Biochemist: The target is an archaeal protein containing a YgiT-type zinc finger domain, and the binder is a nanobody.

Target sequence: MKIGTCPICGGKTKEDVVEIKETLNGELYIIKGVQAEVCLQCGERMYSEDELRKIESVRKNILRRMIKPIEVRQVNVVGI

Starting nanobody: QVQLQESGGGLVQAGGSLRLSCAASGSTSGIITMGWYRQAPGKEREFVAAILDDGKTNYADSVKGRFTISRDNAKNTVYLQMNSLKPEDTAVYYCAVYVQGYGRVFYWGQGTQVTVSS

Backbone model:
């Protein structure tokens, strides 16, 4: 991916591997290993079309309950 | 899935003007930013200009005062008015859109050649 300059704020970007946290069907999922270009100034994450297709495929499989988690973690839920 | 179609490139003499257009089609309801990047031979792709859905604009320092970006939200079309063109502006110009959907995603056009002669 070759963005280089963030279209939101004009800052420099860096290629990175990130995680996407989503709540789907009332459950929290972490999609790991996602390639992105990340703005070093504002933190905006930018994905290629190919990476979008991978993310969308994983999301659809989660919604259809056609994917098995690679790891299950406990999450602390706290009140104010 | 967003498809991008650029137009308006060509050959122009230094000091001249061109207007680029890019129309977005497909799943366009999530478009946040529309913009332009360019790539000269042997160089990396560089940012030119972007316009957000609220009208805020960002320009590369090398084009400020010469280029103006605008958009027509009804047509999902972004425009780049390029004035006072210099040979250094010669590049393939790529339309780009930044879409909020499952995450934040960039789509690229196929590019349009702009050549500025001395």

Which site are we discussing?

Structural biologist: It spans the target's N-terminal loops, neighbouring strands and a helical stretch. Every structure and outcome here is computed, and nothing is measured. Numbering runs sequentially along each chain, with no antibody scheme. Substitutions are always in the nanobody, and each variant is compared with the parent, the best design so far. The starting nanobody has no reliably predicted binding position.

Biochemist: Would replacing it with the variant carrying Thr33 to Ala and Phe106 to Leu improve our hit?

Structural biologist: No, the prediction is a lateral change. Ala33 in CDR1 grazes the target's Ile8, while Leu106 in CDR3 rests on target Ile3 and forms a backbone hydrogen bond with target Tyr47. These contacts bring no evident advantage, so the parent stays.

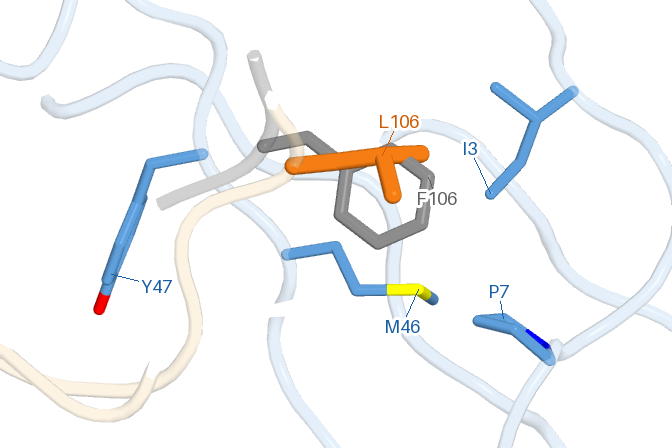
Phe106 to Leu near target Ile3, Pro7, Met46 and Tyr47, with the old side chain gray, the new one orange and target residues blue. In every panel, a dashed line is a polar contact in that particular model; the text goes by what most predictions agree on, which may be fewer bonds.

Biochemist: Does Tyr98 to Arg with Arg104 to Gln disrupt association?

Structural biologist: Yes, association is predicted to suffer. Both substitutions lie in CDR3, but neither parent nor variant settles convincingly on the target, so there are no contacts to explain the drop.

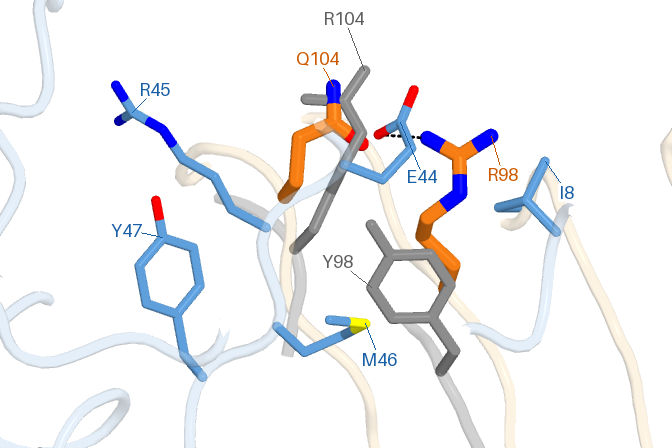
Tyr98 to Arg and Arg104 to Gln, with target Ile8, Glu44, Arg45, Met46 and Tyr47.

Biochemist: Up, down or flat: binding after Asn58 to Val and Tyr98 to Leu?

Structural biologist: Far up, in the model, and this becomes the parent. A defined complex emerges, with Val58 in CDR2 against the target's Cys9 and Leu98 against its Ile8 and Met46. Leucine plausibly suits those nonpolar side chains, though this variant alone cannot divide the credit.

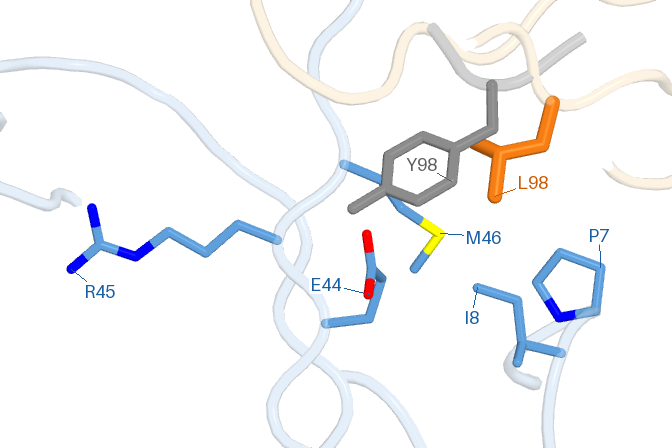
Tyr98 to Leu, with target Pro7, Ile8, Glu44, Arg45 and Met46.

Biochemist: Would ordering the reversion, Val58 to Asn, give me a better binder?

Structural biologist: No, an equivalent one is expected. Where valine sat against target Cys9, asparagine only brushes the loop from Pro7 to Gly10. The parent keeps Val58, but this variant differs from the start only by Leu98, so the leucine accounts for the large predicted gain.

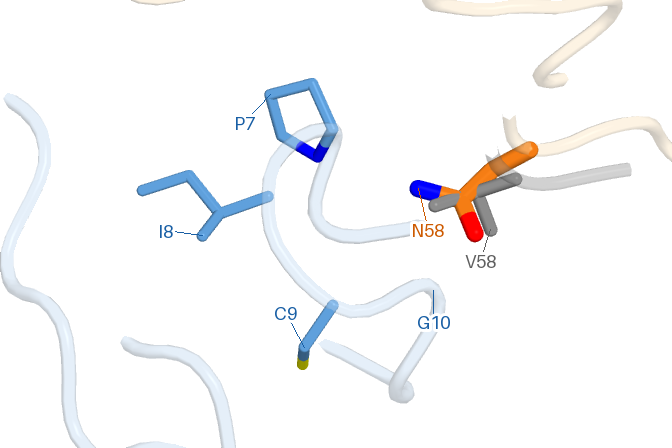
Val58 to Asn, with target Pro7, Ile8, Cys9 and Gly10.

Biochemist: How do you rate Phe106 to Leu on its own?

Structural biologist: Most likely neutral, by prediction. Phenylalanine touches the target's Ile3, Pro7 and Met46, whereas leucine touches its Met1 and Ile3. Both keep the backbone hydrogen bond to target Tyr47. Either hydrophobic side chain seems to serve, and the parent is unchanged.

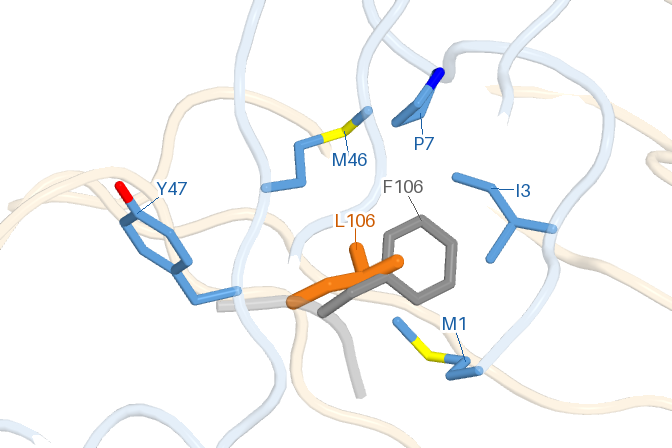
Phe106 to Leu, with target Met1, Ile3, Pro7, Met46 and Tyr47.

Biochemist: Would switching to Ala50 to Ser, Leu52 to Phe, Val58 to Phe and Arg104 to Tyr improve our hit?

Structural biologist: No, a large setback is predicted. In the parent, CDR2's Ala50, Leu52 and Val58 meet the target's Pro7, Ile8 and Cys9 respectively, and Arg104 forms a salt bridge with target Glu44. The variant has no dependable placement at all. Added bulk in CDR2 may crowd the target loop, but no single substitution can be blamed.

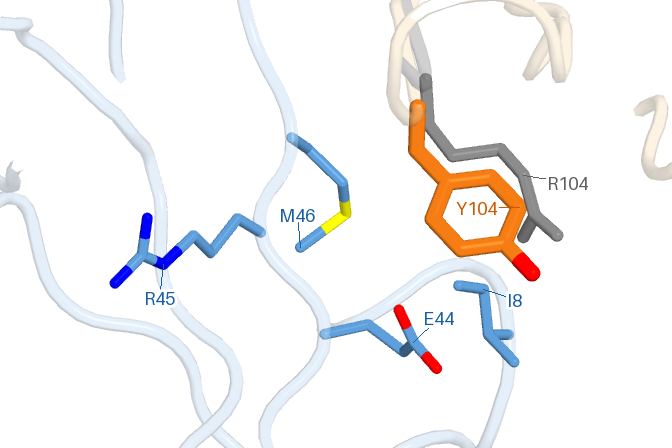
Arg104 to Tyr, with target Ile8, Glu44, Arg45 and Met46.

Biochemist: Does combining Thr33 to Ala, Leu52 to Thr, Val58 to Asn and Phe106 to Leu disrupt association?

Structural biologist: No, the model says association is promoted, and all four carry into the new parent. The smaller Ala33 and Thr52 keep their contacts with the target's Pro7 and Ile8. Asn58 meets target Gly10 instead of Cys9, and Leu106 again covers target Met1 and Ile3. The nanobody's Ile32 also reaches target Ile8, and its Val105 reaches target Tyr47. Trimmed side chains may let the surfaces seat better, but the credit belongs to the set.

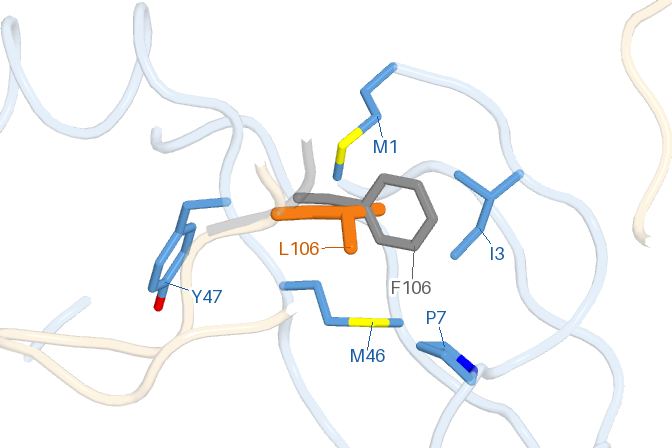
Phe106 to Leu, with target Met1, Ile3, Pro7, Met46 and Tyr47.

Biochemist: Is binding up, down or flat after Arg104 to Gln and Tyr107 to Ile?

Structural biologist: Down, as computed, so the parent stays. Gln104 trades the salt bridge with target Glu44 for a hydrogen bond, and Ile107 in CDR3 touches target Glu49 as the tyrosine did. The contacts just gained by the nanobody's Ile32 and Val105 disappear. That suggests a shifted fit, which either substitution could cause.

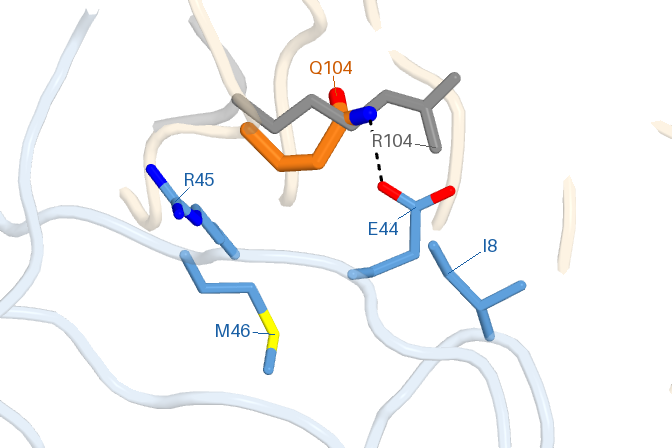
Arg104 to Gln, with target Ile8, Glu44, Arg45 and Met46.

Biochemist: Would I get a better binder by ordering Leu98 to Val, Gly103 to Tyr, Arg104 to Gly and Val105 to Ala?

Structural biologist: No, a worse one is predicted. Tyr103 gains contacts with the target's Ile20, Tyr47, Leu52 and Ile55, plus a hydrogen bond to its Glu22. However, Val98 exchanges target Ile8 for Pro7, Gly104 loses the salt bridge, and Ala105 only skims the target's Tyr47 and Leu52, which valine pressed against. Shrinking three CDR3 side chains may outweigh whatever the tyrosine offers.

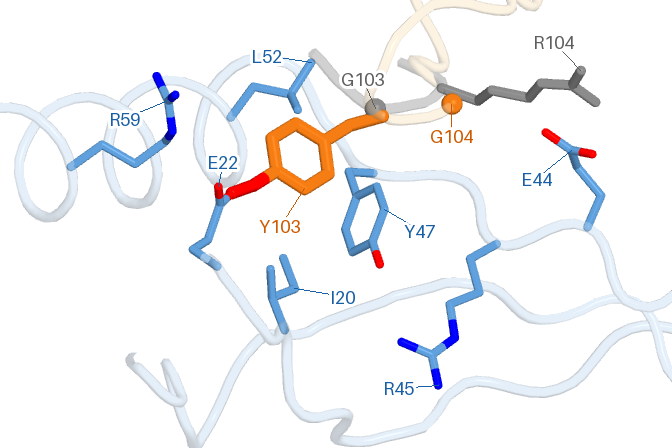
Gly103 to Tyr and Arg104 to Gly, with target Ile20, Glu22, Glu44, Arg45, Tyr47, Leu52 and Arg59.

Biochemist: What is your rating of Tyr102 to Asp?

Structural biologist: Probably neutral for modelled binding. This CDR3 tyrosine lies across the target's Ile20, Glu22, Leu52, Ile55 and Arg59, and hydrogen bonds to Glu22. Aspartate gives that up and sits near Glu22's like charge, but forms a salt bridge with Arg59, which may compensate. The parent keeps tyrosine.

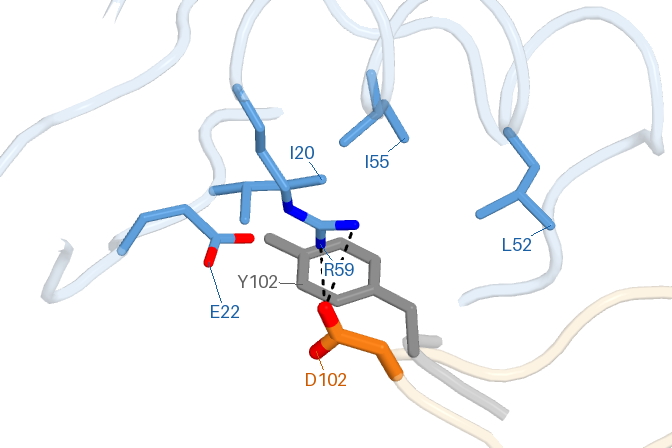
Tyr102 to Asp, with target Ile20, Glu22, Leu52, Ile55 and Arg59.

Biochemist: Would swapping the parent for the Leu98 to His variant improve our hit?

Structural biologist: No, the prediction is a major setback. Leucine nestles against the target's Ile8 and Met46, while with histidine the model no longer places the nanobody reliably. A rigid, polar ring appears to be a poor match for that greasy patch.

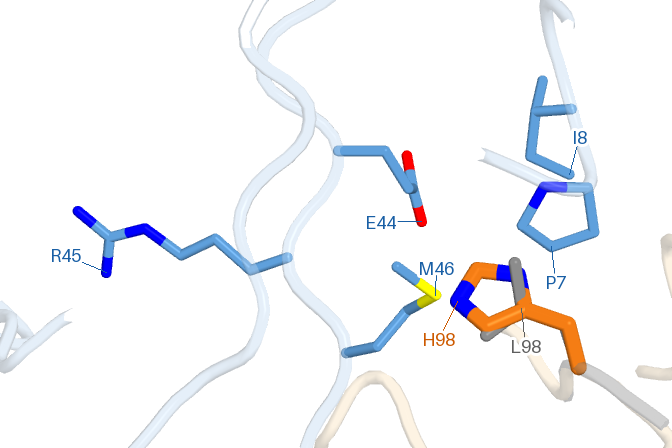
Leu98 to His, with target Pro7, Ile8, Glu44, Arg45 and Met46.

Biochemist: Does Arg104 to Ile disrupt association?

Structural biologist: No, predicted association is essentially unaffected. Isoleucine cannot make the salt bridge, yet it still leans on target Glu44 and keeps the backbone hydrogen bond with target Tyr47. The charge therefore looks dispensable, and its loss alone is unlikely to explain the earlier declines. Arg104 stays in the parent.

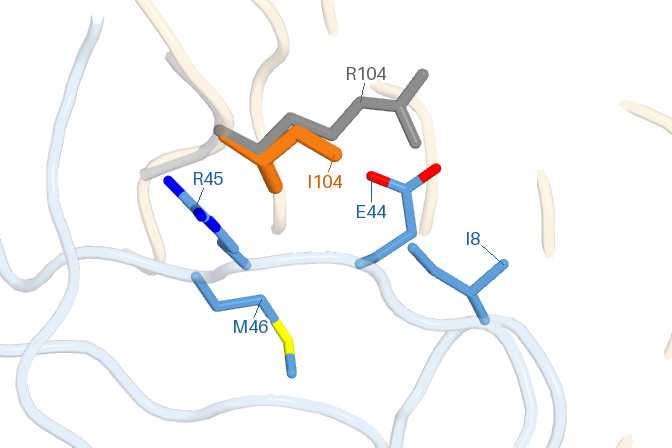
Arg104 to Ile, with target Ile8, Glu44, Arg45 and Met46.

Biochemist: Up, down or flat after Lys56 to Arg and Leu98 to Tyr?

Structural biologist: Sharply down, by prediction. In CDR2, Lys56 hardly reaches the target, whereas Arg56 hydrogen bonds to the backbone of target Ile8. Tyr98 touches target Pro7 but loses leucine's contacts with Ile8 and Met46. The substitutions are not separated here, but the starting design makes the tyrosine the likelier cause.

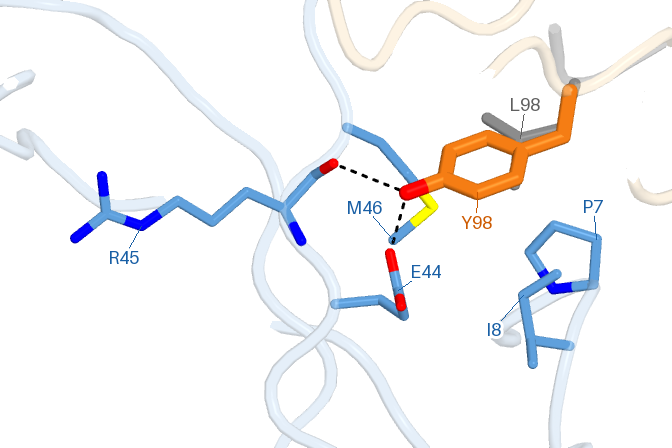
Leu98 to Tyr, with target Pro7, Ile8, Glu44, Arg45 and Met46.

Biochemist: Would ordering Ala50 to Leu give me a better binder than I have now?

Structural biologist: No, a much worse one is expected. Leucine still touches target Pro7, but the nanobody's Ile32 and Thr52 lose target Ile8, and its Asn58 loses target Gly10. The larger side chain seems to act as a wedge, holding its neighbours off the loop.

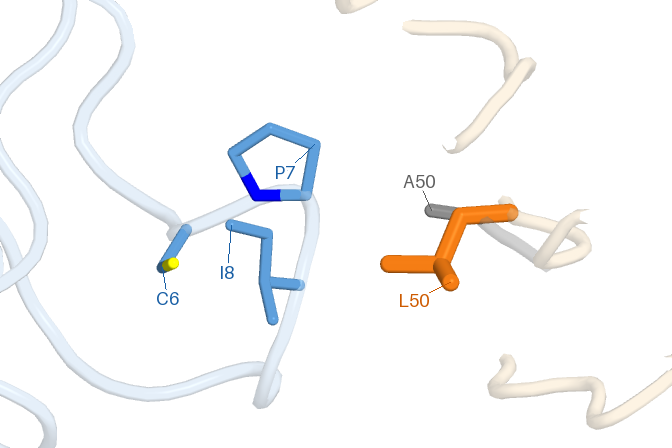
Ala50 to Leu, with target Cys6, Pro7 and Ile8.

Biochemist: How would you rate Ala50 to Met with Lys56 to Met?

Structural biologist: Very harmful, most likely, according to the model. Met56 remains peripheral, just grazing target Ile8. Met50 keeps target Pro7, but the nanobody's Ala33, Thr52 and Asn58 all lose contacts with that loop. The resemblance to Leu50 suggests crowding again, although Met56 may contribute.

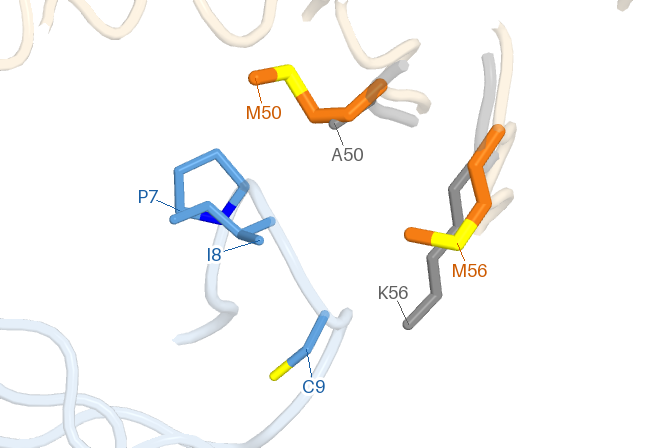
Ala50 to Met and Lys56 to Met, with target Pro7, Ile8 and Cys9.

Biochemist: Would moving to Asn58 to Phe with Arg104 to Gln improve our hit?

Structural biologist: No, it is a predicted setback. Phe58 spreads over the target's Ile8 and Cys9 as well as Gly10. Gln104 replaces the salt bridge to target Glu44 with a hydrogen bond and touches target Arg45 and Met46. These contacts do not explain the decline, and neither substitution is isolated.

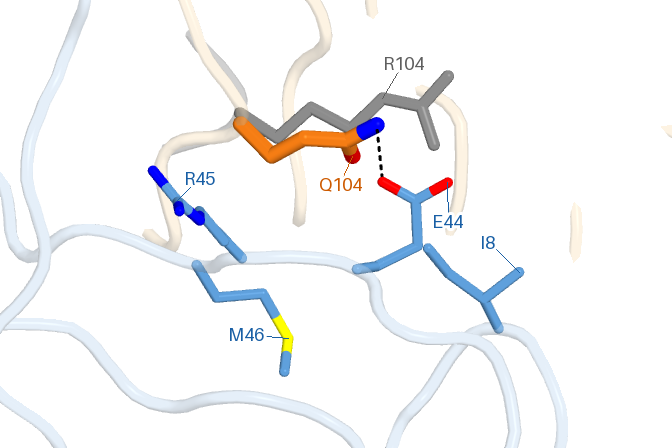
Arg104 to Gln, with target Ile8, Glu44, Arg45 and Met46.

Biochemist: Does Gly103 to Leu disrupt association?

Structural biologist: No, association is predicted to improve, and the substitution is kept. Glycine scarcely meets target Tyr47, whereas leucine settles against the target's Ile20, Tyr47 and Ile55. The nanobody's Tyr102 gains a hydrogen bond to target Arg59, though its Ile32 loses target Ile8. Covering this hydrophobic patch probably supplies the gain. Tyr103 reached it too, but came with three other substitutions.

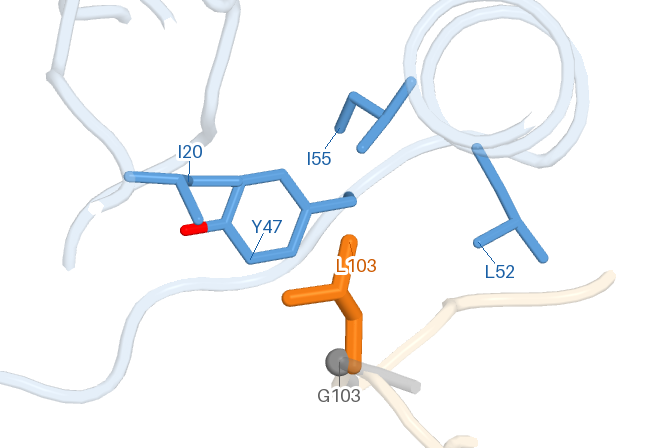
Gly103 to Leu, with target Ile20, Tyr47, Leu52 and Ile55.

Biochemist: Which design comes out best overall?

Structural biologist: That one, with Thr33 to Ala, Leu52 to Thr, Tyr98 to Leu, Gly103 to Leu and Phe106 to Leu. It is predicted to bind far better than the start, with a confidently modelled interface.

Final sequence: QVQLQESGGGLVQAGGSLRLSCAASGSTSGIIAMGWYRQAPGKEREFVAAITDDGKTNYADSVKGRFTISRDNAKNTVYLQMNSLKPEDTAVYYCAVLVQGYLRVLYWGQGTQVTVSS

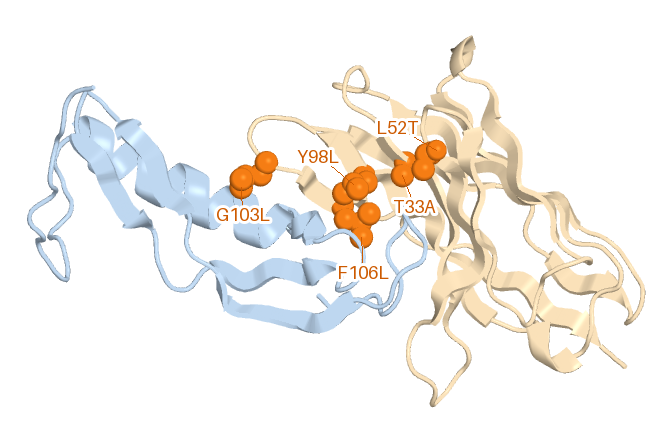
The whole final complex, with the target pale blue, the nanobody pale orange and side chains that differ from the start as orange spheres.

Biochemist: So what does this target want from a binder?

Structural biologist: The predictions favor aliphatic side chains at two CDR3 positions: Leu98 against the target's Ile8 and Met46, and Leu103 against its Ile20, Tyr47 and Ile55. The backbones of nanobody residues 104 and 106 hydrogen bond to target Tyr47, with some freedom in their side chains: arginine or isoleucine at 104, and leucine or phenylalanine at 106. Position 102 accepts tyrosine or aspartate, while Val105 and Tyr107 meet the target's helical stretch.

Facing the target loop from Pro7 to Gly10, the predictions favor compact residues: Ala50 above all, with Ala33 and Thr52 supported only as part of a set, and asparagine or valine at 58. The framework contributes untested contacts, with Tyr37 and Trp108 on target Ile3, Phe47 on target Thr5, and the nanobody's own Glu44 paired with target Lys2.

The clearest things to avoid are bulk at 50 and polar or aromatic rings at 98. Variants with Phe58 or Gln104 also fare worse in the predictions, though neither substitution appears alone.